Scientist: The target is a DUF3303 domain-containing protein, with this sequence: MSLMDALFYWLQMKWVSSAHPDDEAARETLLFFAQILSEDHGLTSFEVSSMDAGKVHVTYLKFDGSSRTVWFDREAVEQLNREMFGSPDNGNDDSDEAEEEETV

The starting antibody Fv is: VH: QVQLVQSGAEVKKPGASVKVSCKASGYNIRLGIINWMRQAPGQGLEWMGWISSFALEIKYADKFQGRVTFTLDTSISTAYMELSRLRSDDTAVYYCARLHLLQRSLEYWGQGTLVTVSS VL: DVVMTQSPLSLPVTLGQPASISCRSSQSLLNKNGVNYLHWYLQKPGQSPQLLIYKASNRASGVPDRFSGSGSGTDFTLKISRVEAEDVGVYYCMQSINDTYTFGQGTKLEIK

In silico complex, binder last:
């Protein structure tokens, strides 16, 4: 699983778990992607650093001390929660498109 | 609360295919990894592989590569295992099980589906 | 692939006595965070397998405390302190250290 896919799935599960705090499967899945990010991709930290109506920015830190900021489409991040607990999503795909910003 | 219910027993001839279903309830099937196992009469458990919908990833055990196909239909919360070019030594009980993602253990099992391959 | 070897394959036990089952793997099941991805299952007669022990030593929900798991790396043991009639069945170890999984051959426990 690529770093960008793992970050995207982690974000989707962050939304689902926040909206449904009693859903044990959602919490388990959130922690699973967090484990992939730390163990398989060597991230020492990863967090939502900013968001607006269209974008969710995630900043992460690697073991070597390097830092990067990436963004995801907010509609795509929220889509899983709607599919599991709401109305069908008309025309949205499972998009994990992102642009990278690197900070040092 | 988590429950996996499999399709009924099947009898097949050599050379045919079989498709076993596994219907999940008590969680969203998109939030899990379904594993498939089989057990020939009087024999041990044999792992066949797993499928994950959220990562679009499938792993087949080498022994079954090229003969087995895993699919999911998330709209009806159902996983499928199809085994082709059946032989008499494919006679077995076939199980689905949900992987506990953090433990990496098989916590919830289906009831099993007997597939008999005979001429 | 990881080969899992159980011993004994047949284990007749007197009711109320202890039992011990060994599982050995062809490679270490210990991950870089110190976790052993080795699990134990019981298949009672006519039933699906059920999880007993996960990550070498943790009892699954509802499993009696007479069941205990130990070991690390390549050598693991399941112990039953006092065998009861309901413990009859076949015990399997399973590894999940990587993306392919392997069961041991099974140990048939029966009351003699």
């Amino acid at each position: 699983m690529s770093l960008m896919d793992a970050l995207f799935y982690w974000l989707q599960m962050k939304w689902v778990s926040s909206a449904h705090p009693d859903d044990e499967a959602a919490r388990e899945t959130l922690l699973f992607f967090a484990q992939i990010l730390s163990e398989d991709h060597g991230l020492t930290s990863f967090e939502v650093s900013s968001m607006d109506a269209g974008k969710v920015h995630v900043t992460y830190l690697k073991f070597d001390g390097s830092s990067r900021t990436v963004w995801f489409d907010r509609e795509a991040v929220e889509q899983l929660n709607r599919e599991m607990f709401g109305s069908p999503d008309n025309g949205n795909d499972d998009s994990d498109e992102a642009e990278e910003e690197e900070t040092v | 609360q988590v429950q996996l219910v499999q399709s009924g027993a099947e009898v097949k001839k050599p050379g045919a295919s079989v498709k076993v279903s596994c219907k999940a309830s008590g969680y969203n099937i998109r939030l899990g990894i379904i594993n498939w196992m089989r057990q020939a009469p009087g024999q041990g458990l044999e792992w066949m592989g797993w499928i994950s919908s959220f990562a679009l990833e499938i792993k087949y055990a080498d022994k079954f590569q090229g003969r087995v196909t895993f699919t999911l239909d998330t709209s009806i919360s159902t996983a499928y295992m199809e085994l082709s070019r059946l032989r008499s030594d494919d006679t077995a009980v076939y199980y689905c099980a949900r992987l506990h993602l953090l433990q990496r253990s098989l916590e919830y099992w289906g009831q099993g589906t007997l597939v008999t391959v005979s001429s | 692939d990881v080969v899992m070897t159980q011993s004994p394959l047949s284990l007749p036990v007197t009711l109320g006595q202890p039992a011990s089952i060994s599982c050995r793997s062809s490679q270490s099941l210990l991950n870089k965070n110190g976790v052993n991805y080795l699990h134990w299952y019981l298949q009672k007669p006519g039933q699906s397998p059920q999880l007993l022990i996960y990550k070498a030593s943790n009892r699954a929900s509802g499993v009696p405390d007479r069941f205990s798991g130990s070991g690390s790396g390549t050598d693991f043991t399941l112990k039953i302190s006092r065998v009861e009639a309901e413990d009859v069945g076949v015990y399997y170890c399973m590894q999940s250290i990587n993306d392919t999984y392997t069961f041991g051959q099974g140990t048939k426990l029966e009351i003699k």

Colleague: All the structures and outcomes here are computed rather than measured, with each mutation judged at a predicted binding interface.

Scientist: Number each chain sequentially, with H: for heavy, L: for light and no prefix for the target. Does H:N28->H retain, exceed or fall short of the starting design's binding?

Colleague: It is predicted to exceed it. Both side chains at this CDR-H1 position rest against M84, and the histidine ring may offer the methionine a broader surface while staying polar. Nearby, H:R30 trades its contact with L80 for one with M84. This candidate becomes the template, the best design so far, on which further mutations are made.

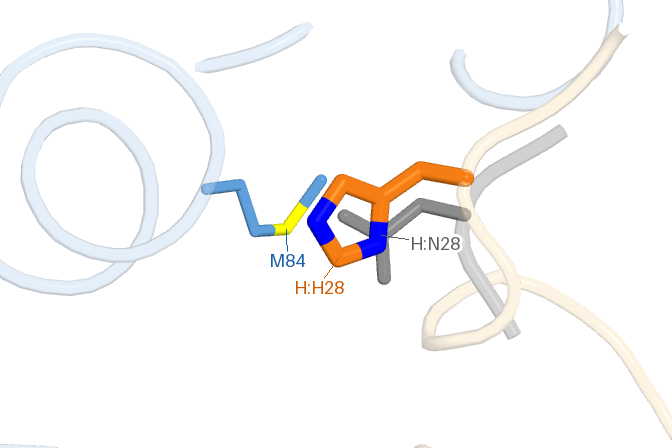
H:N28->H is shown beside M84, with the old side chain gray, the new one orange and the target blue. In every panel, a dashed line is a polar contact in that particular model; the description keeps to bonds found in a majority of the models.

Scientist: Suppose L:K32->Y is present. Does the antibody become a poorer binder?

Colleague: Yes, a poorer one in the prediction. The CDR-L1 lysine lies against E39 and hydrogen-bonds to its backbone. Tyrosine keeps both interactions, adds a bond to the D40 backbone and reaches F63, so the contacts don't explain the drop. Losing a positive charge beside two acidic residues may be the cost. The lysine stays.

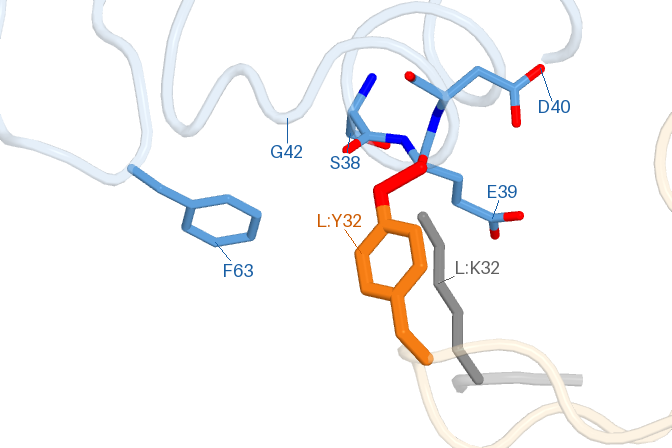
L:K32->Y is shown with target residues E39, D40 and F63.

Scientist: H:F54->I: good idea or bad idea for binding?

Colleague: Neither, really. Predicted binding holds steady. In the template, this CDR-H2 phenylalanine meets a hydrophobic patch of Y9, M13, F33 and L80. Isoleucine reaches only M13 and F33, but it is also nonpolar, which may be enough here. The template is unchanged.

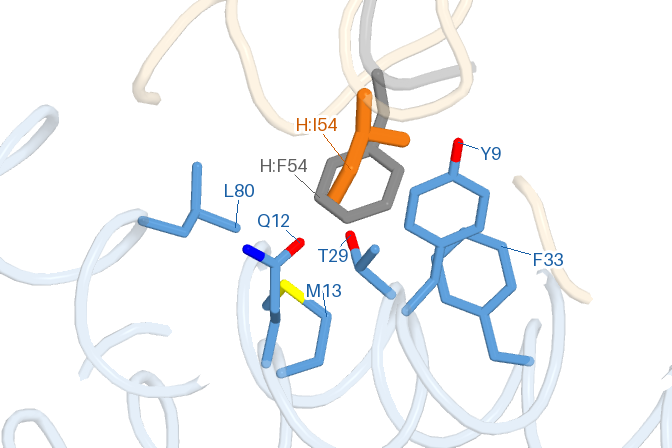
H:F54->I is shown among Y9, M13, F33 and L80 of the target.

Scientist: Does H:R30->M make this a better or a worse binder?

Colleague: Neither; it is expected to stay comparable. The CDR-H1 arginine forms a salt bridge with E83 and touches M84, whereas methionine leans on L80. Meanwhile H:F54 reaches T29, and H:A55 touches Y9 and hydrogen-bonds to it through its own backbone. These gains plausibly offset the lost salt bridge. The template keeps arginine.

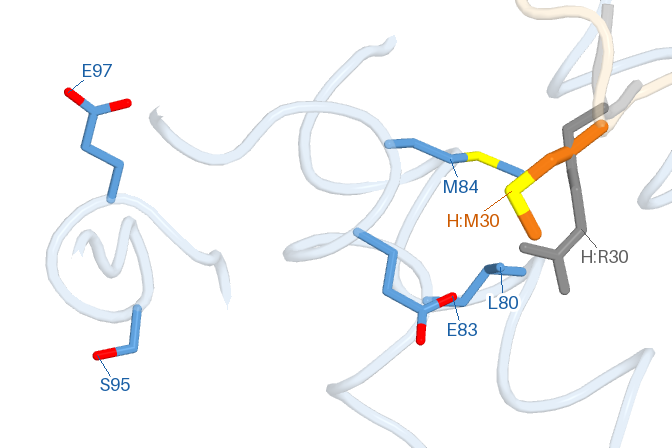
H:R30->M is shown near target residues L80, E83 and M84.

Scientist: Does the H:R98->F candidate match the template's binding, exceed it or fall short?

Colleague: It falls far short in the prediction and is set aside. This CDR-H3 arginine forms a salt bridge with E28, which phenylalanine cannot do. No reliable complex emerges for the candidate, so its contacts are unknown, but leaving E28 without its charge partner is a likely cause.

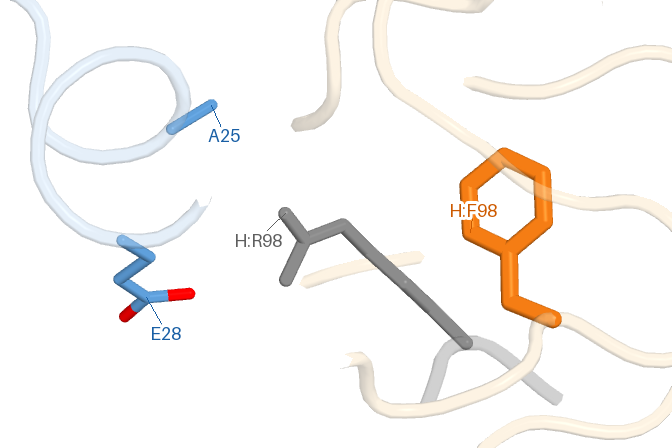
H:R98->F is shown with A25 and E28 of the target.

Scientist: Suppose the template carries H:H28->F. Is it a poorer binder?

Colleague: Yes, a much poorer one by prediction. Histidine rests on M84, while the phenylalanine candidate cannot be placed on the target with confidence. A ring alone seems insufficient. Asparagine and histidine both offer hydrogen-bonding groups, so polarity may matter here. Histidine stays.

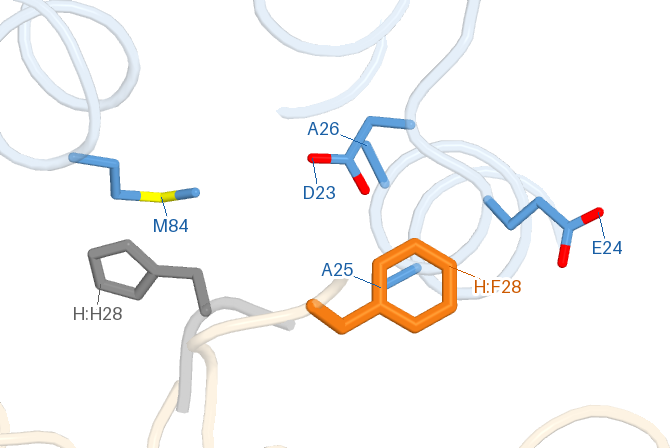
The H:H28->F candidate is laid onto the template's pose, near D23, A25 and M84.

Scientist: H:F54->I together with L:S96->T: good idea or bad?

Colleague: Neither; modelled binding is about level. Isoleucine touches T29 and F33, where phenylalanine covers Y9, M13, F33 and L80. In CDR-L3, neither serine nor threonine makes a lasting contact with the target. Neither mutation is carried forward.

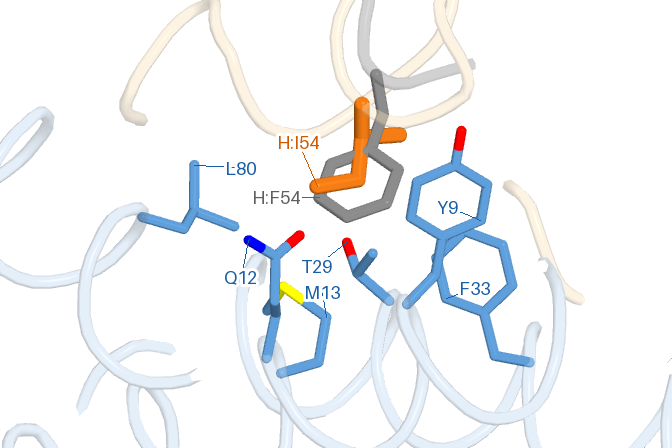
H:F54->I is shown with target residues Y9, M13, T29, F33 and L80.

Scientist: How do you assess H:H28->I, a better binder or a worse one?

Colleague: A far worse one, as computed. Histidine's contact with M84 gives way to a complex too uncertain to interpret. Both an aromatic and a branched hydrophobic replacement fare badly, which strengthens the inference that this position needs some polarity, even beside a methionine. The template stands.

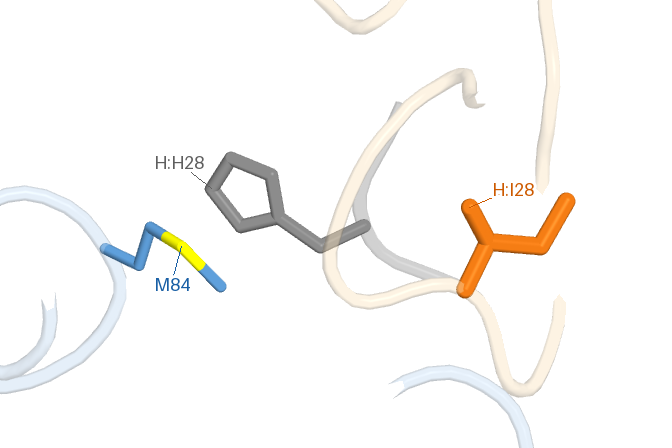
The H:H28->I candidate is laid onto the template's pose beside M84.

Scientist: Does H:L101->W retain the template's binding, exceed it or fall short of it?

Colleague: It is predicted to fall short. This CDR-H3 leucine fits against E28, T29 and F32, and its backbone hydrogen-bonds to E28. Tryptophan touches the same residues and bonds to T29, but the backbone bond disappears, as does the contact of H:R30 with M84. The bulky ring probably nudges the loop out of position. Leucine is kept.

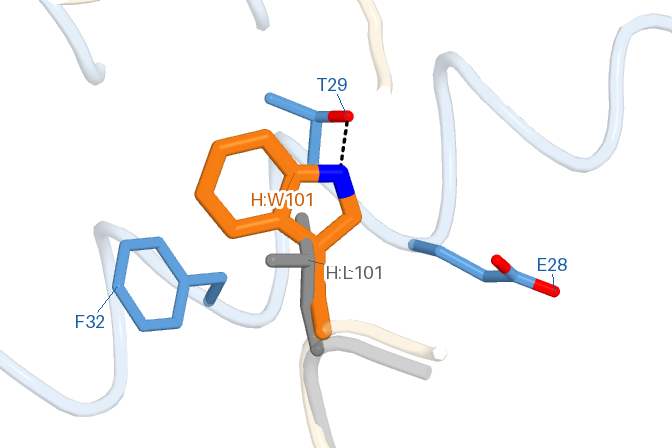
H:L101->W is shown against E28, T29 and F32 of the target.

Scientist: If H:L31->Y is present, does binding suffer?

Colleague: Yes, predicted binding suffers greatly. The CDR-H1 leucine nestles among M13, A25, A26, T29 and M84, a mostly nonpolar pocket formed by helices. With tyrosine there is no dependable bound arrangement. Its long, rigid, hydroxyl-tipped side chain may not fit, and the template keeps leucine.

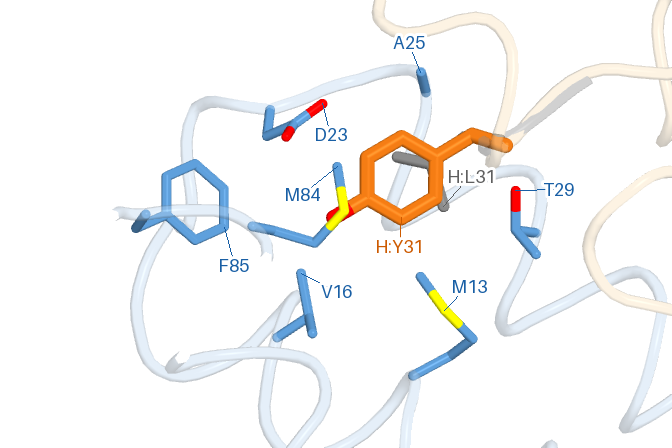
H:L31->Y is shown among target residues M13, A25, T29 and M84.

Scientist: H:R30->M with H:A55->P: good idea or bad idea?

Colleague: Good idea; predicted affinity rises sharply. Methionine gives up the E83 salt bridge and only grazes L80 and M84. In CDR-H2, alanine merely brushes M1, whereas proline sits against M1, Y9 and F33. H:F54 also gains T29.

Since H:R30->M alone changes little, the gain seems to need the proline, either by itself or in concert with the methionine. Its ring adds nonpolar surface and restricts the backbone, which may hold the loop in a suitable shape. Both mutations enter the template.

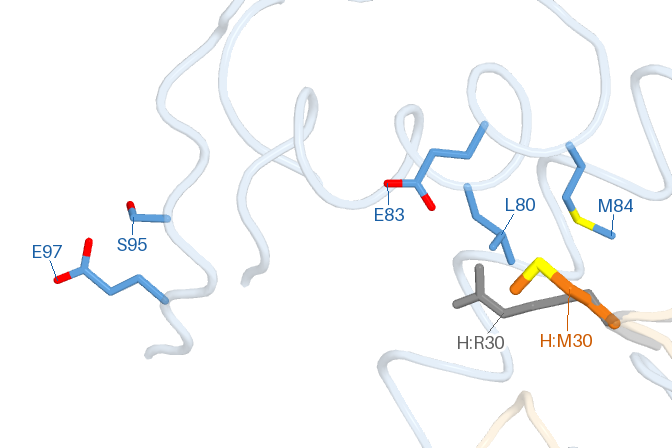
H:R30->M is shown with L80, E83 and M84 of the target.

Scientist: On this template, does H:R98->F retain binding, improve it or fall short?

Colleague: It again falls far short in the prediction. Arginine still pairs with E28, and with phenylalanine the antibody has no trustworthy placement. The added CDR-H2 contacts apparently cannot make up for that charge pair, so arginine stays.

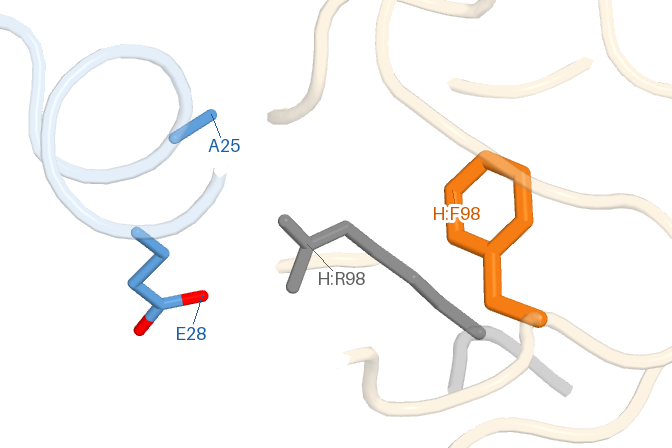
H:R98->F is shown beside target residues A25 and E28.

Scientist: Suppose H:L31->Q is present. Is the binder poorer?

Colleague: Yes, it is expected to be far poorer. Leucine fills the pocket between M13, A25, A26, T29 and M84, and the glutamine candidate yields no credible complex. Glutamine is close to leucine in size, but burying an amide without partners is costly. Taken with tyrosine, this suggests the pocket needs a compact, nonpolar occupant. Leucine remains.

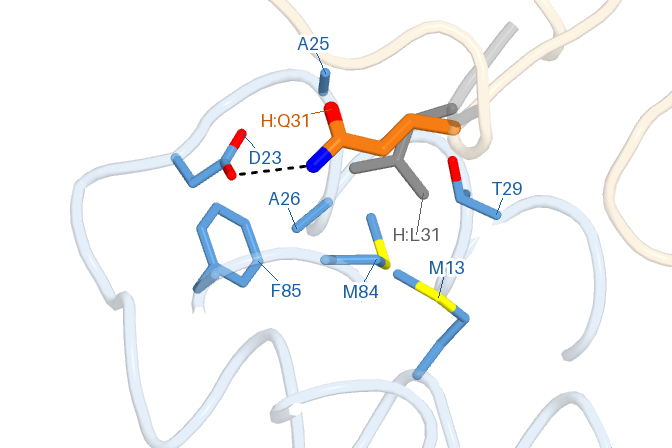
H:L31->Q is shown with M13, A25, A26, T29 and M84 of the target.

Scientist: H:L102->F: good or bad for binding?

Colleague: Bad; computed binding drops steeply. This CDR-H3 leucine lies across the target's L31 and F32, while phenylalanine meets Q35 instead. H:L101 loses both its backbone bond and its packing with E28, and L:K32 loses its bond to the E39 backbone, although H:F54 gains Q12. The larger ring seems to unseat a wide stretch of the interface, and it is not kept.

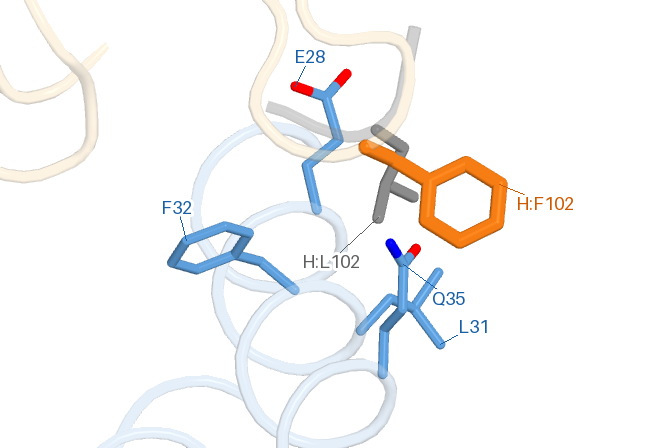
H:L102->F is shown near target residues E28, L31, F32 and Q35.

Scientist: Do H:S52->D and H:F54->I together make a better or a worse binder?

Colleague: A much worse one, by prediction. In the template's CDR-H2, H:S52 has no lasting target contact, and H:F54 covers Y9, M13, T29, F33 and L80. The candidate's placement is too uncertain to give contacts. A negative charge near that hydrophobic patch could be costly or could distort the loop, but this pair alone cannot assign the blame. The template stays as it is.

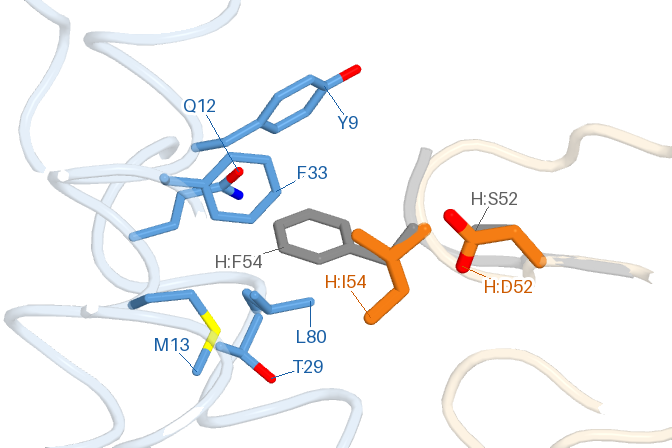
The candidate with H:S52->D and H:F54->I is laid onto the template's pose, near Y9, M13, T29, F33 and L80.

Scientist: Does H:L102->V equal, exceed or fall short of the template?

Colleague: Its modelled binding falls short. Leucine sits firmly on the target's L31 and F32, while the shorter valine only skims them, along with E28 and Q35. H:L101 again loses its backbone bond and packing with E28. Since smaller and larger replacements both do this, leucine probably sets the spacing its neighbor needs. It stays.

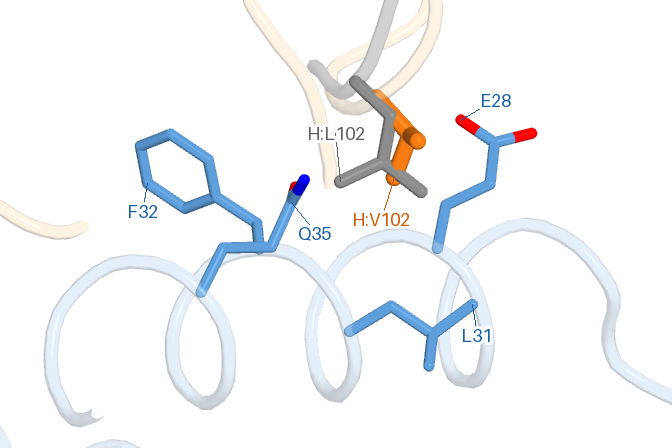
H:L102->V is shown with E28, L31, F32 and Q35 of the target.

Scientist: Suppose H:F54->I is the only mutation on this template. Does it become a poorer binder?

Colleague: No, it is predicted to be a better one, and the mutation is kept. Isoleucine holds Y9, F33 and L80 while giving up M13 and T29, so the contacts alone don't explain the gain. The same mutation is about neutral before H:M30 and H:P55 arrive, so isoleucine may fit better beside the proline. This also points to H:S52->D as the harmful member of the earlier pair, at least alongside isoleucine.

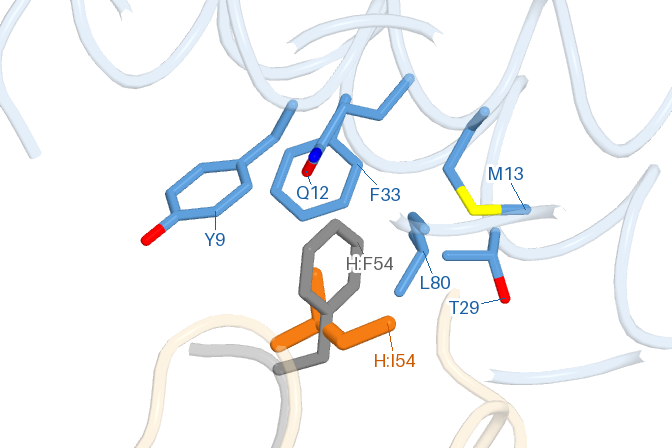
H:F54->I is shown amid target residues Y9, M13, T29, F33 and L80.

Scientist: Which design is best overall?

Colleague: That last candidate, which carries H:N28->H, H:R30->M, H:F54->I and H:A55->P. It is predicted to bind far better than the start, and its interface is modelled with confidence. Its sequence is: VH: QVQLVQSGAEVKKPGASVKVSCKASGYHIMLGIINWMRQAPGQGLEWMGWISSIPLEIKYADKFQGRVTFTLDTSISTAYMELSRLRSDDTAVYYCARLHLLQRSLEYWGQGTLVTVSS VL: DVVMTQSPLSLPVTLGQPASISCRSSQSLLNKNGVNYLHWYLQKPGQSPQLLIYKASNRASGVPDRFSGSGSGTDFTLKISRVEAEDVGVYYCMQSINDTYTFGQGTKLEIK

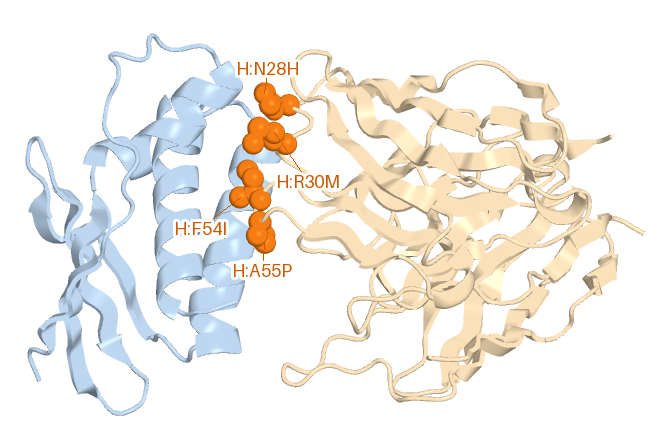
The whole complex is shown with the target pale blue, the antibody pale orange and the side chains that differ from the start as orange spheres.

Scientist: What does this target want from a binder?

Colleague: The predictions favor closely fitted nonpolar side chains on its helices, with charged partners for E28 and the acidic pair E39 and D40. E28 takes a salt bridge from H:R98, a backbone hydrogen bond from H:L101 and contact from H:H100. Leucine suits the H:L31 pocket, and also H:L101 and H:L102 around F32. The patch around Y9 and F33 favors H:P55 with H:I54 beside it.

Polar contacts complete the site. In the best design, H:H28 rests on M84 and hydrogen-bonds to its backbone, L:K32 and L:N33 hydrogen-bond to E39, and L:K32 forms a salt bridge with D40. The salt bridge to E83 appears dispensable.

The predictions disfavor replacing the charges of H:R98 or L:K32 with aromatic rings, putting a purely hydrophobic residue in place of H:H28, changing the size or polarity of those three leucines, and probably adding an acid at H:S52.